Researcher: The target is a DUF2190 family protein from Clostridium, possibly just one domain of it: MVNFIQKGDIIDFFNSTGKDILYGQVVVMGNHIGIAAENITQGKNGGLRTNGVFEFTGVKADTISIGDNLYYDPDKDAVTNNKGSLTVVAGFAISSKEAEKDGTILVKLFNSLSA

The starting antibody Fv, heavy (HC) and light (LC) chains each numbered sequentially, is: VH: QVQLVQSGAEVKKPGSSVKVSCKASGGSSDILTVGWVRQAPGQGLEWVGSVIFPIGTTNYARKFQGRVTITADKSSNIAYMELTSLRFEDTAVYYCARGRRPREGRALPPSYHGLDVWGQGTTVTVSS VL: QSALTQPPSASGSPGQSVTISCTGTYNDIDYRWVFSWYQQHAGKVPKLMIFEDSERPSGVPDRFSGSKSGNTASLTVSGLQAEDEADYYCSSYDDSDDVLVFGGGTKLTVL

Predicted starting complex, target first:
Amino acid sequence: MVNFIQKGDIIDFFNSTGKDILYGQVVVMGNHIGIAAENITQGKNGGLRTNGVFEFTGVKADTISIGDNLYYDPDKDAVTNNKGSLTVVAGFAISSKEAEKDGTILVKLFNSLSA
Amino acid sequence: QVQLVQSGAEVKKPGSSVKVSCKASGGSSDILTVGWVRQAPGQGLEWVGSVIFPIGTTNYARKFQGRVTITADKSSNIAYMELTSLRFEDTAVYYCARGRRPREGRALPPSYHGLDVWGQGTTVTVSS
Amino acid sequence: QSALTQPPSASGSPGQSVTISCTGTYNDIDYRWVFSWYQQHAGKVPKLMIFEDSERPSGVPDRFSGSKSGNTASLTVSGLQAEDEADYYCSSYDDSDDVLVFGGGTKLTVL
């Protein structure tokens, strides 16, 4: 028997990272991300969004086209269409970005069964 | 650095329509969310809806669904708000405003995180 | 009716602190309020004072502070000055209705 608990668009997250998490901060959970839906003090619970469209920083070097799969690079705090050794999935692009420009990209978050 | 410049005041009759423009200039990003907020004389601020450049996605407050159309012209960076079947109660100043851009390291919904740049307002007067 | 409720007025004397509240209609595990605050002087366009519950835009003095507890936001204006006399509006995306909303506004009077 399974029970419905909640819609899951926002999940409860215990902040044990050692630092306060701020609204909009990208939080890595294994191979997935959540976006802080509120400020989350160290040692407290708070909500992470797991669905929706978000404006992310794109990796400067990348040319990103609509529909590209996007991976989160925690060292750059940015999304890239160049997987390389990255294991953290963000979603797919619904806007475009030219290479060699600082810029943002609209990302539809999704979960993947593979990293 | 983004500036929002709106079209001039309008005087309209009940039952007609109005189309207000909002030109965005300055700034370094192709992504821009333009929201529309109105304020009737002596009243508070009221959300009308928004459009996201360049993809054209819109969001309308329920009160205005069916009467409002918000569009974006990507080539000119102009957003438009058209309100139809005008009533006396639609007399207001109509503002366009920009949604805040995310800081590096943040991911934000494009429409809903604060309106940090405002147009000068467009007075729409509905009178017979 | 607005999904955000503010008191219609508030007042304080110069140098004092005043707190304006803003309460959303629900406090639910599936939804989050994220508050912004706007200051509007008579005849002027609104100005963003606080975003993301507690962040100040560049150029807003630190005597303006924001906080949130549950579904209630607070704007605190410390060291009250005559130029703080204005209308103050809270705003948030309403997750349940999928739309941005404004509170009804609070007229702040400096006595």

Modeller: However plausible, the structures and binding effects here are computed predictions, not measurements.

Researcher: HC Leu108, in CDR-H3, packs against target Tyr23 and forms a backbone hydrogen bond with Glu55. True or false: HC L108T changes predicted binding very little.

Modeller: False; predicted binding improves, and this becomes the current lead. Threonine keeps both contacts, so they don't explain the gain.

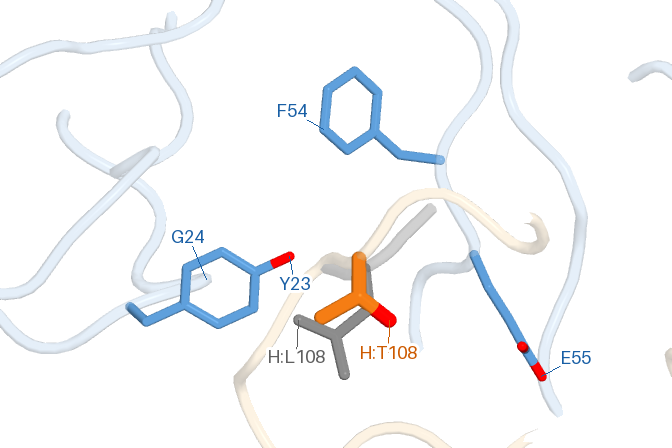
HC L108T beside target Tyr23 and Glu55, with the old side chain gray, the new orange and target residues blue. Here and below, any dashes link polar atoms that lie close in one sampled model; the description keeps to bonds found in a majority of the models.

Researcher: LC Arg32, in CDR-L1, touches target Ile10 and Ala37 and salt-bridges Glu38. Does the LC R32Y variant represent an improvement?

Modeller: No, a large predicted regression. Tyrosine keeps the packing and hydrogen-bonds to target Glu38 and the Gly47 backbone, but neutral bonds apparently cannot replace the charge pair.

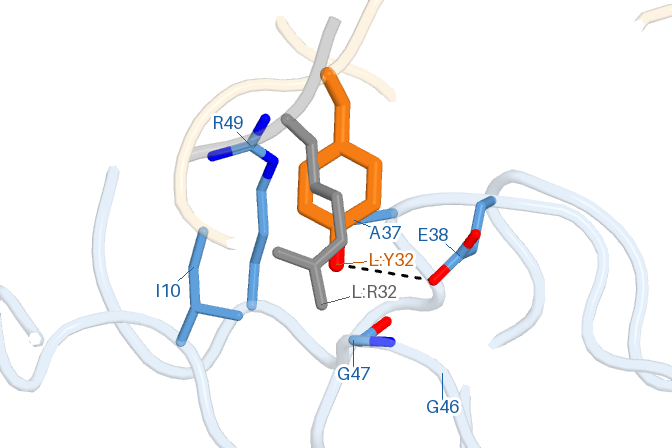
LC R32Y with target Ile10, Ala37, Glu38 and Gly47.

Researcher: HC Glu104, in CDR-H3, has no lasting target contact. Does HC E104P make this a better binder?

Modeller: No, it's predicted to be about the same, so glutamate stays. Proline makes no lasting contact either, and the loop seems to tolerate its rigidity.

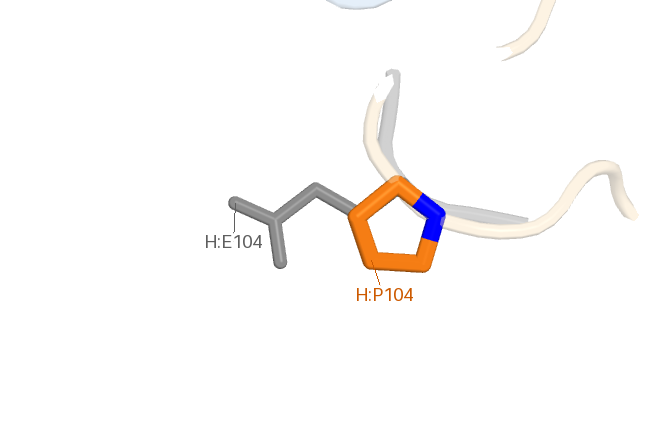
HC E104P, with no target residue near enough to draw.

Researcher: HC Arg101 grazes target Thr104, HC Thr108 contacts Tyr23 and Glu55, and LC Arg32 pairs with Glu38. True or false: combining HC R101K, HC T108R and LC R32Y changes little.

Modeller: False; predicted binding deteriorates sharply, with no reliable docking arrangement. LC R32Y was damaging alone and may suffice to explain this, leaving the other two unjudged.

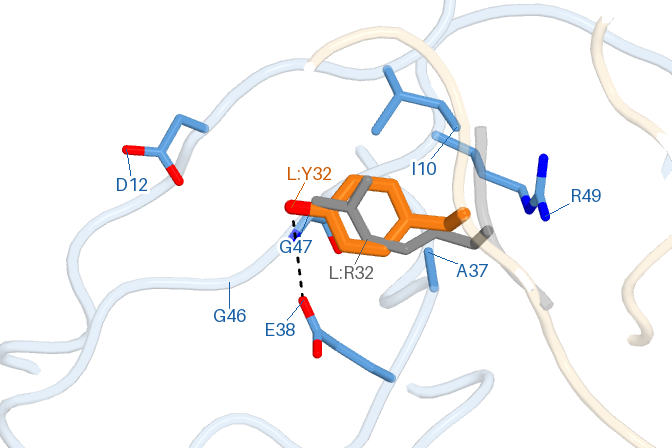
LC R32Y with target Ile10, Glu38 and Arg49.

Researcher: HC Ala107 bonds to the target's Gly24 backbone and nestles against Ile35, Phe54 and Phe56. HC Pro110 touches Val53 and Leu106; LC Ser54 brushes Asn39. Is HC A107R with HC P110I and LC S54K an improvement?

Modeller: No, a large predicted regression, and the complex's geometry becomes uncertain. A long, charged arginine probably suits alanine's hydrophobic niche poorly, though no mutation is isolated.

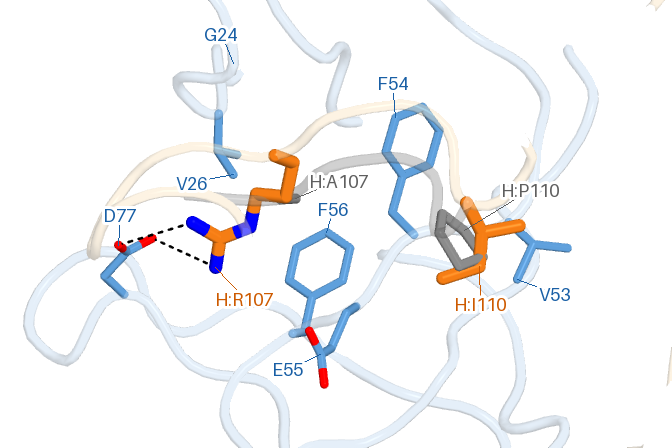
HC A107R and P110I with target Gly24, Val53, Phe54 and Phe56.

Researcher: HC Pro102 rests on target Glu55, LC Ile29 on Gln6 and LC Glu52 on Tyr23. Do HC P102V, LC I29V and LC E52K make a better binder?

Modeller: No, a much worse one in the predictions, without a trustworthy placement. Loosening CDR-H3, trimming the isoleucine or reversing a charge could each contribute.

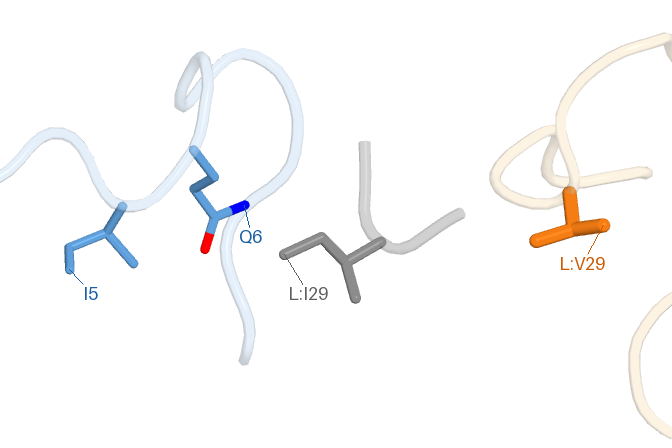
LC I29V, laid onto the earlier design's pose, near target Ile5 and Gln6.

Researcher: HC Ile55, in CDR-H2, touches target Ile94 and Leu106, and HC Tyr112 lies against Arg49. LC Asp30 hydrogen-bonds to Gln6 and touches Lys7. True or false: HC I55R, HC Y112S and LC D30A together change little.

Modeller: False; predicted binding falls steeply and no dependable pose emerges. Placing charge on a hydrophobic patch while shortening two contacting side chains may be too costly.

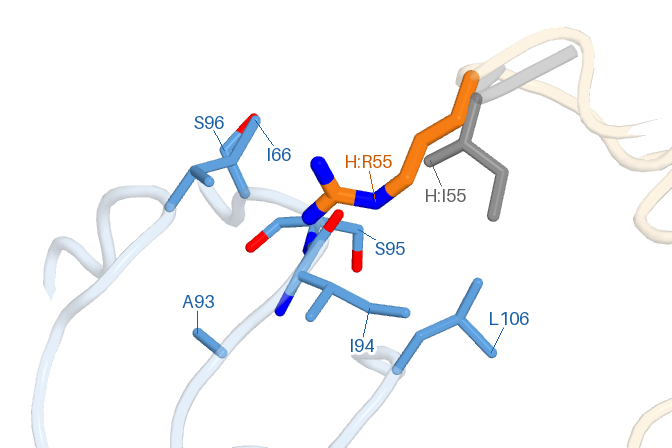
HC I55R, laid onto the earlier design's pose, near target Ile94 and Leu106.

Researcher: HC Arg106 lies along target Leu22, Gly24 and Gln25 and bonds to the Tyr23 backbone. HC Thr108 still contacts Tyr23 and Glu55, and LC Arg32 pairs with Glu38. Do HC R106S, HC T108V and LC R32T represent an improvement?

Modeller: No, a large predicted regression, with the docking unresolved. Serine and threonine lack arginine's reach and charge, a plausible cause, although the effects can't be separated.

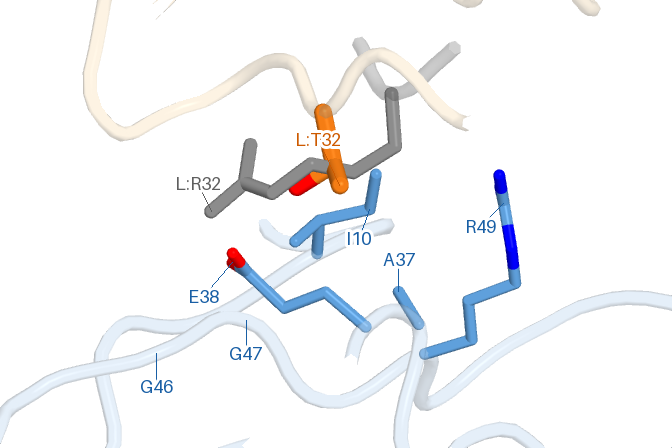
LC R32T with target Ile10, Ala37 and Glu38.

Researcher: HC Ile31, in CDR-H1, touches target Glu55 and Leu106, HC Thr108 meets Tyr23 and Glu55, and HC Tyr112 meets Arg49. Do HC I31R, T108L and Y112G make a better binder?

Modeller: No, a worse one by prediction. HC Arg31 salt-bridges target Glu55 and HC Leu108 keeps threonine's contacts, but HC Gly112 loses Arg49 and HC Pro110 loses Leu106. Lost packing and undoing the earlier gain at HC 108 may outweigh the new charge pair.

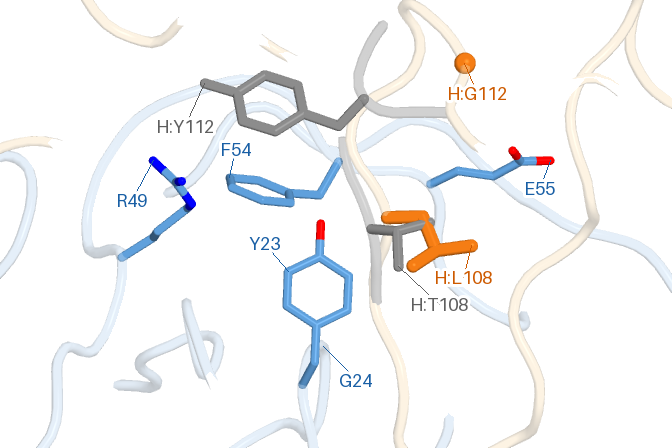
HC T108L and Y112G with target Tyr23, Arg49 and Glu55.

Researcher: HC Pro110 sits against target Val53 and Leu106. True or false: HC P110W alone changes little.

Modeller: False; predicted binding deteriorates greatly, leaving no credible pose. Tryptophan may be too bulky here, or the loop may need proline's constraint.

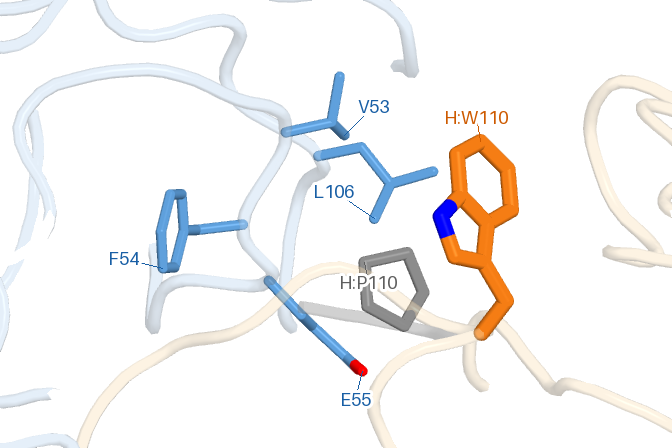
HC P110W, laid onto the earlier design's pose, near target Val53 and Leu106.

Researcher: HC Glu104 has no lasting partner, HC Thr108 contacts target Tyr23 and Glu55, and LC Asp95, in CDR-L3, salt-bridges Arg49. Is HC E104P with HC T108R and LC D95E an improvement?

Modeller: Yes, a predicted improvement, and all three enter the current lead. HC Arg108 keeps the backbone bond to target Glu55 and adds a salt bridge, while LC Glu95 still pairs with Arg49. HC Pro104 skims Thr57 and Asp77, and HC Gly105 gains backbone bonds to Val26 and Asp77, though LC Asp30 loses its bond to Gln6. The extra charge pair and a better-seated loop may both help, but credit can't be divided.

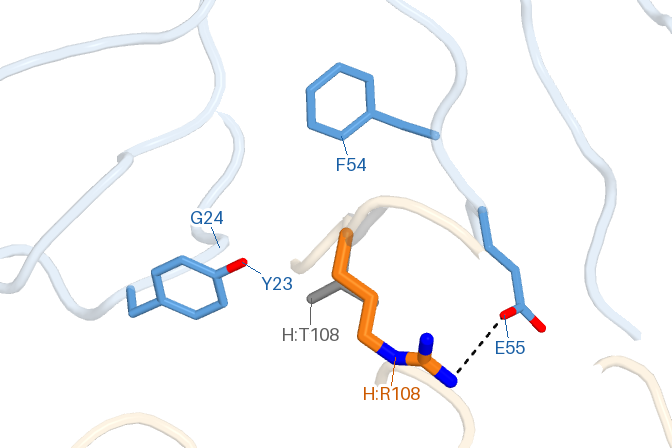
HC T108R with target Tyr23, Phe54 and Glu55.

Researcher: HC Val34, in CDR-H1, makes no consistent target contact. Does HC V34S make a better binder?

Modeller: No, a far worse one in the predictions. Serine also stays off the target, and HC His113 even gains a hydrogen bond to Tyr23, so contacts don't explain it. Valine may support the antibody's own loops.

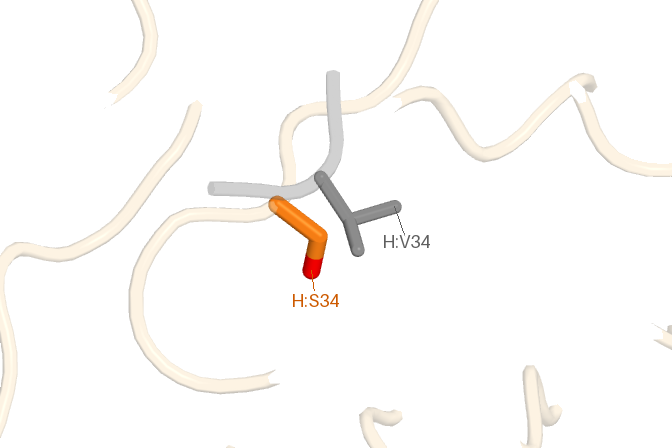
HC V34S, with no target residue near enough to draw.

Researcher: HC Leu32 touches target Glu55, while HC Ser29 and Ser111 lack steady partners. True or false: HC S29D, L32K and S111N together change little.

Modeller: False; predicted binding improves, and all three join the current lead. HC Lys32 still packs against target Glu55 and adds a hydrogen bond to the Thr104 backbone; the other two make no stable contact. Lysine plausibly suits this acidic neighborhood, but it isn't tested alone.

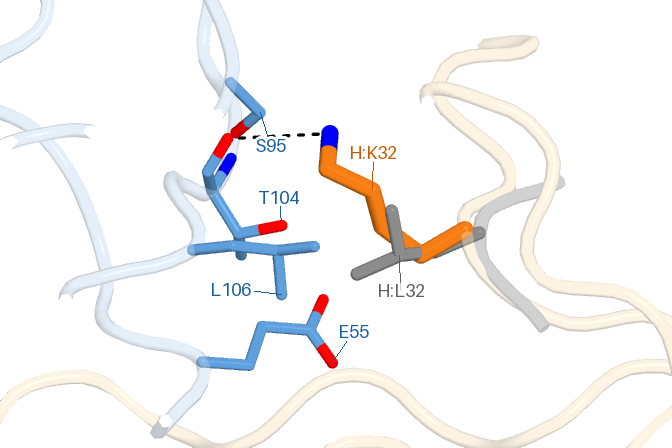
HC L32K with target Glu55, Thr104 and Leu106.

Researcher: HC Arg101 now rests on target Thr104, LC Asp30 grazes Lys7 and Ile10, and LC Asp98 has no regular contact. Do HC R101N, LC D30L and LC D98N represent an improvement?

Modeller: No, a large predicted regression. HC Asn101 keeps target Thr104, LC Leu30 only brushes Ile10, and LC Asn98 stays clear. Elsewhere, HC packing grows, but LC Arg32 loses packing on Glu38 and LC Ser54 its bond to Asn39. Removing three charges may unsettle the light chain's fit.

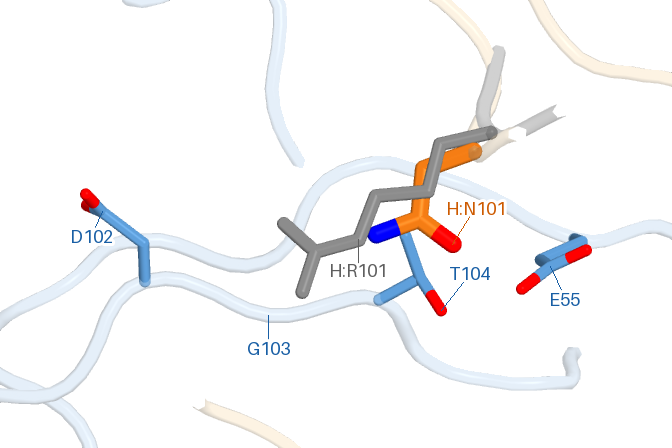
HC R101N with target Glu55, Asp102 and Thr104.

Researcher: HC Pro102 touches target Glu55 and Thr104, HC Gly105 makes backbone bonds to Val26 and Asp77, and HC Pro110 touches Val53 and Leu106. Do HC P102G, G105R and P110L make a better binder?

Modeller: No, a much worse one by prediction. HC Gly102 scarcely reaches target Glu55, HC Arg105 touches Asp77 but loses both backbone bonds, and HC Leu110 keeps only Leu106. Neighboring residues lose packing too, suggesting that these prolines and glycine shape CDR-H3.

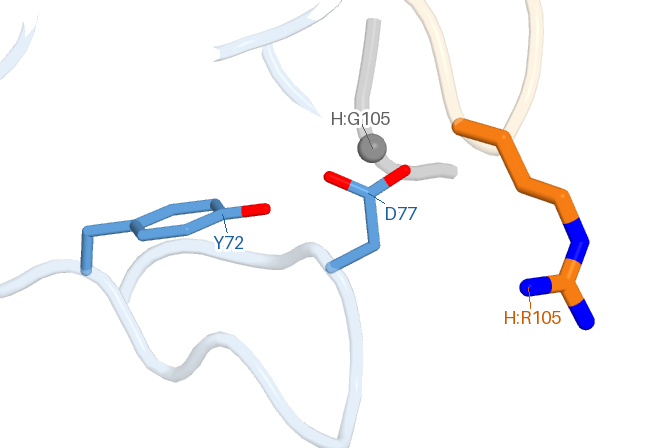
HC G105R with target Tyr72 and Asp77.

Researcher: Which design is best overall, and what does this target want?

Modeller: The current lead, predicted to bind far better than the start, carries HC S29D, L32K, E104P, L108R and S111N with LC D95E: VH: QVQLVQSGAEVKKPGSSVKVSCKASGGSDDIKTVGWVRQAPGQGLEWVGSVIFPIGTTNYARKFQGRVTITADKSSNIAYMELTSLRFEDTAVYYCARGRRPRPGRARPPNYHGLDVWGQGTTVTVSS VL: QSALTQPPSASGSPGQSVTISCTGTYNDIDYRWVFSWYQQHAGKVPKLMIFEDSERPSGVPDRFSGSKSGNTASLTVSGLQAEDEADYYCSSYDESDDVLVFGGGTKLTVL

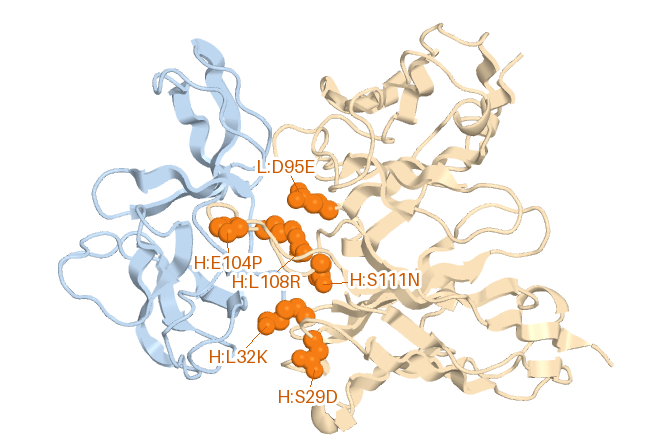
The final complex, target pale blue and binder pale orange, with changed side chains as orange spheres.

The predictions favor a CDR-H3 that makes backbone bonds to target Gly24, Val26, Glu55 and Asp77. That seems to call for glycine at HC 105, arginine at 106, a small residue at 107, and prolines at 102, 109 and 110, the latter two against target Phe54, Val53 and Leu106. They also favor complementary charges: HC Arg108 and Lys32 near target Glu55, LC Arg32 opposite Glu38, and an acid at LC 95 opposite Arg49.

They argue against losing LC Arg32's charge, putting bulk at HC 110 or replacing HC Val34 with serine. Less certainly, since the evidence comes from combined mutations, they discourage charged side chains at the hydrophobic contacts of HC 55 and 107.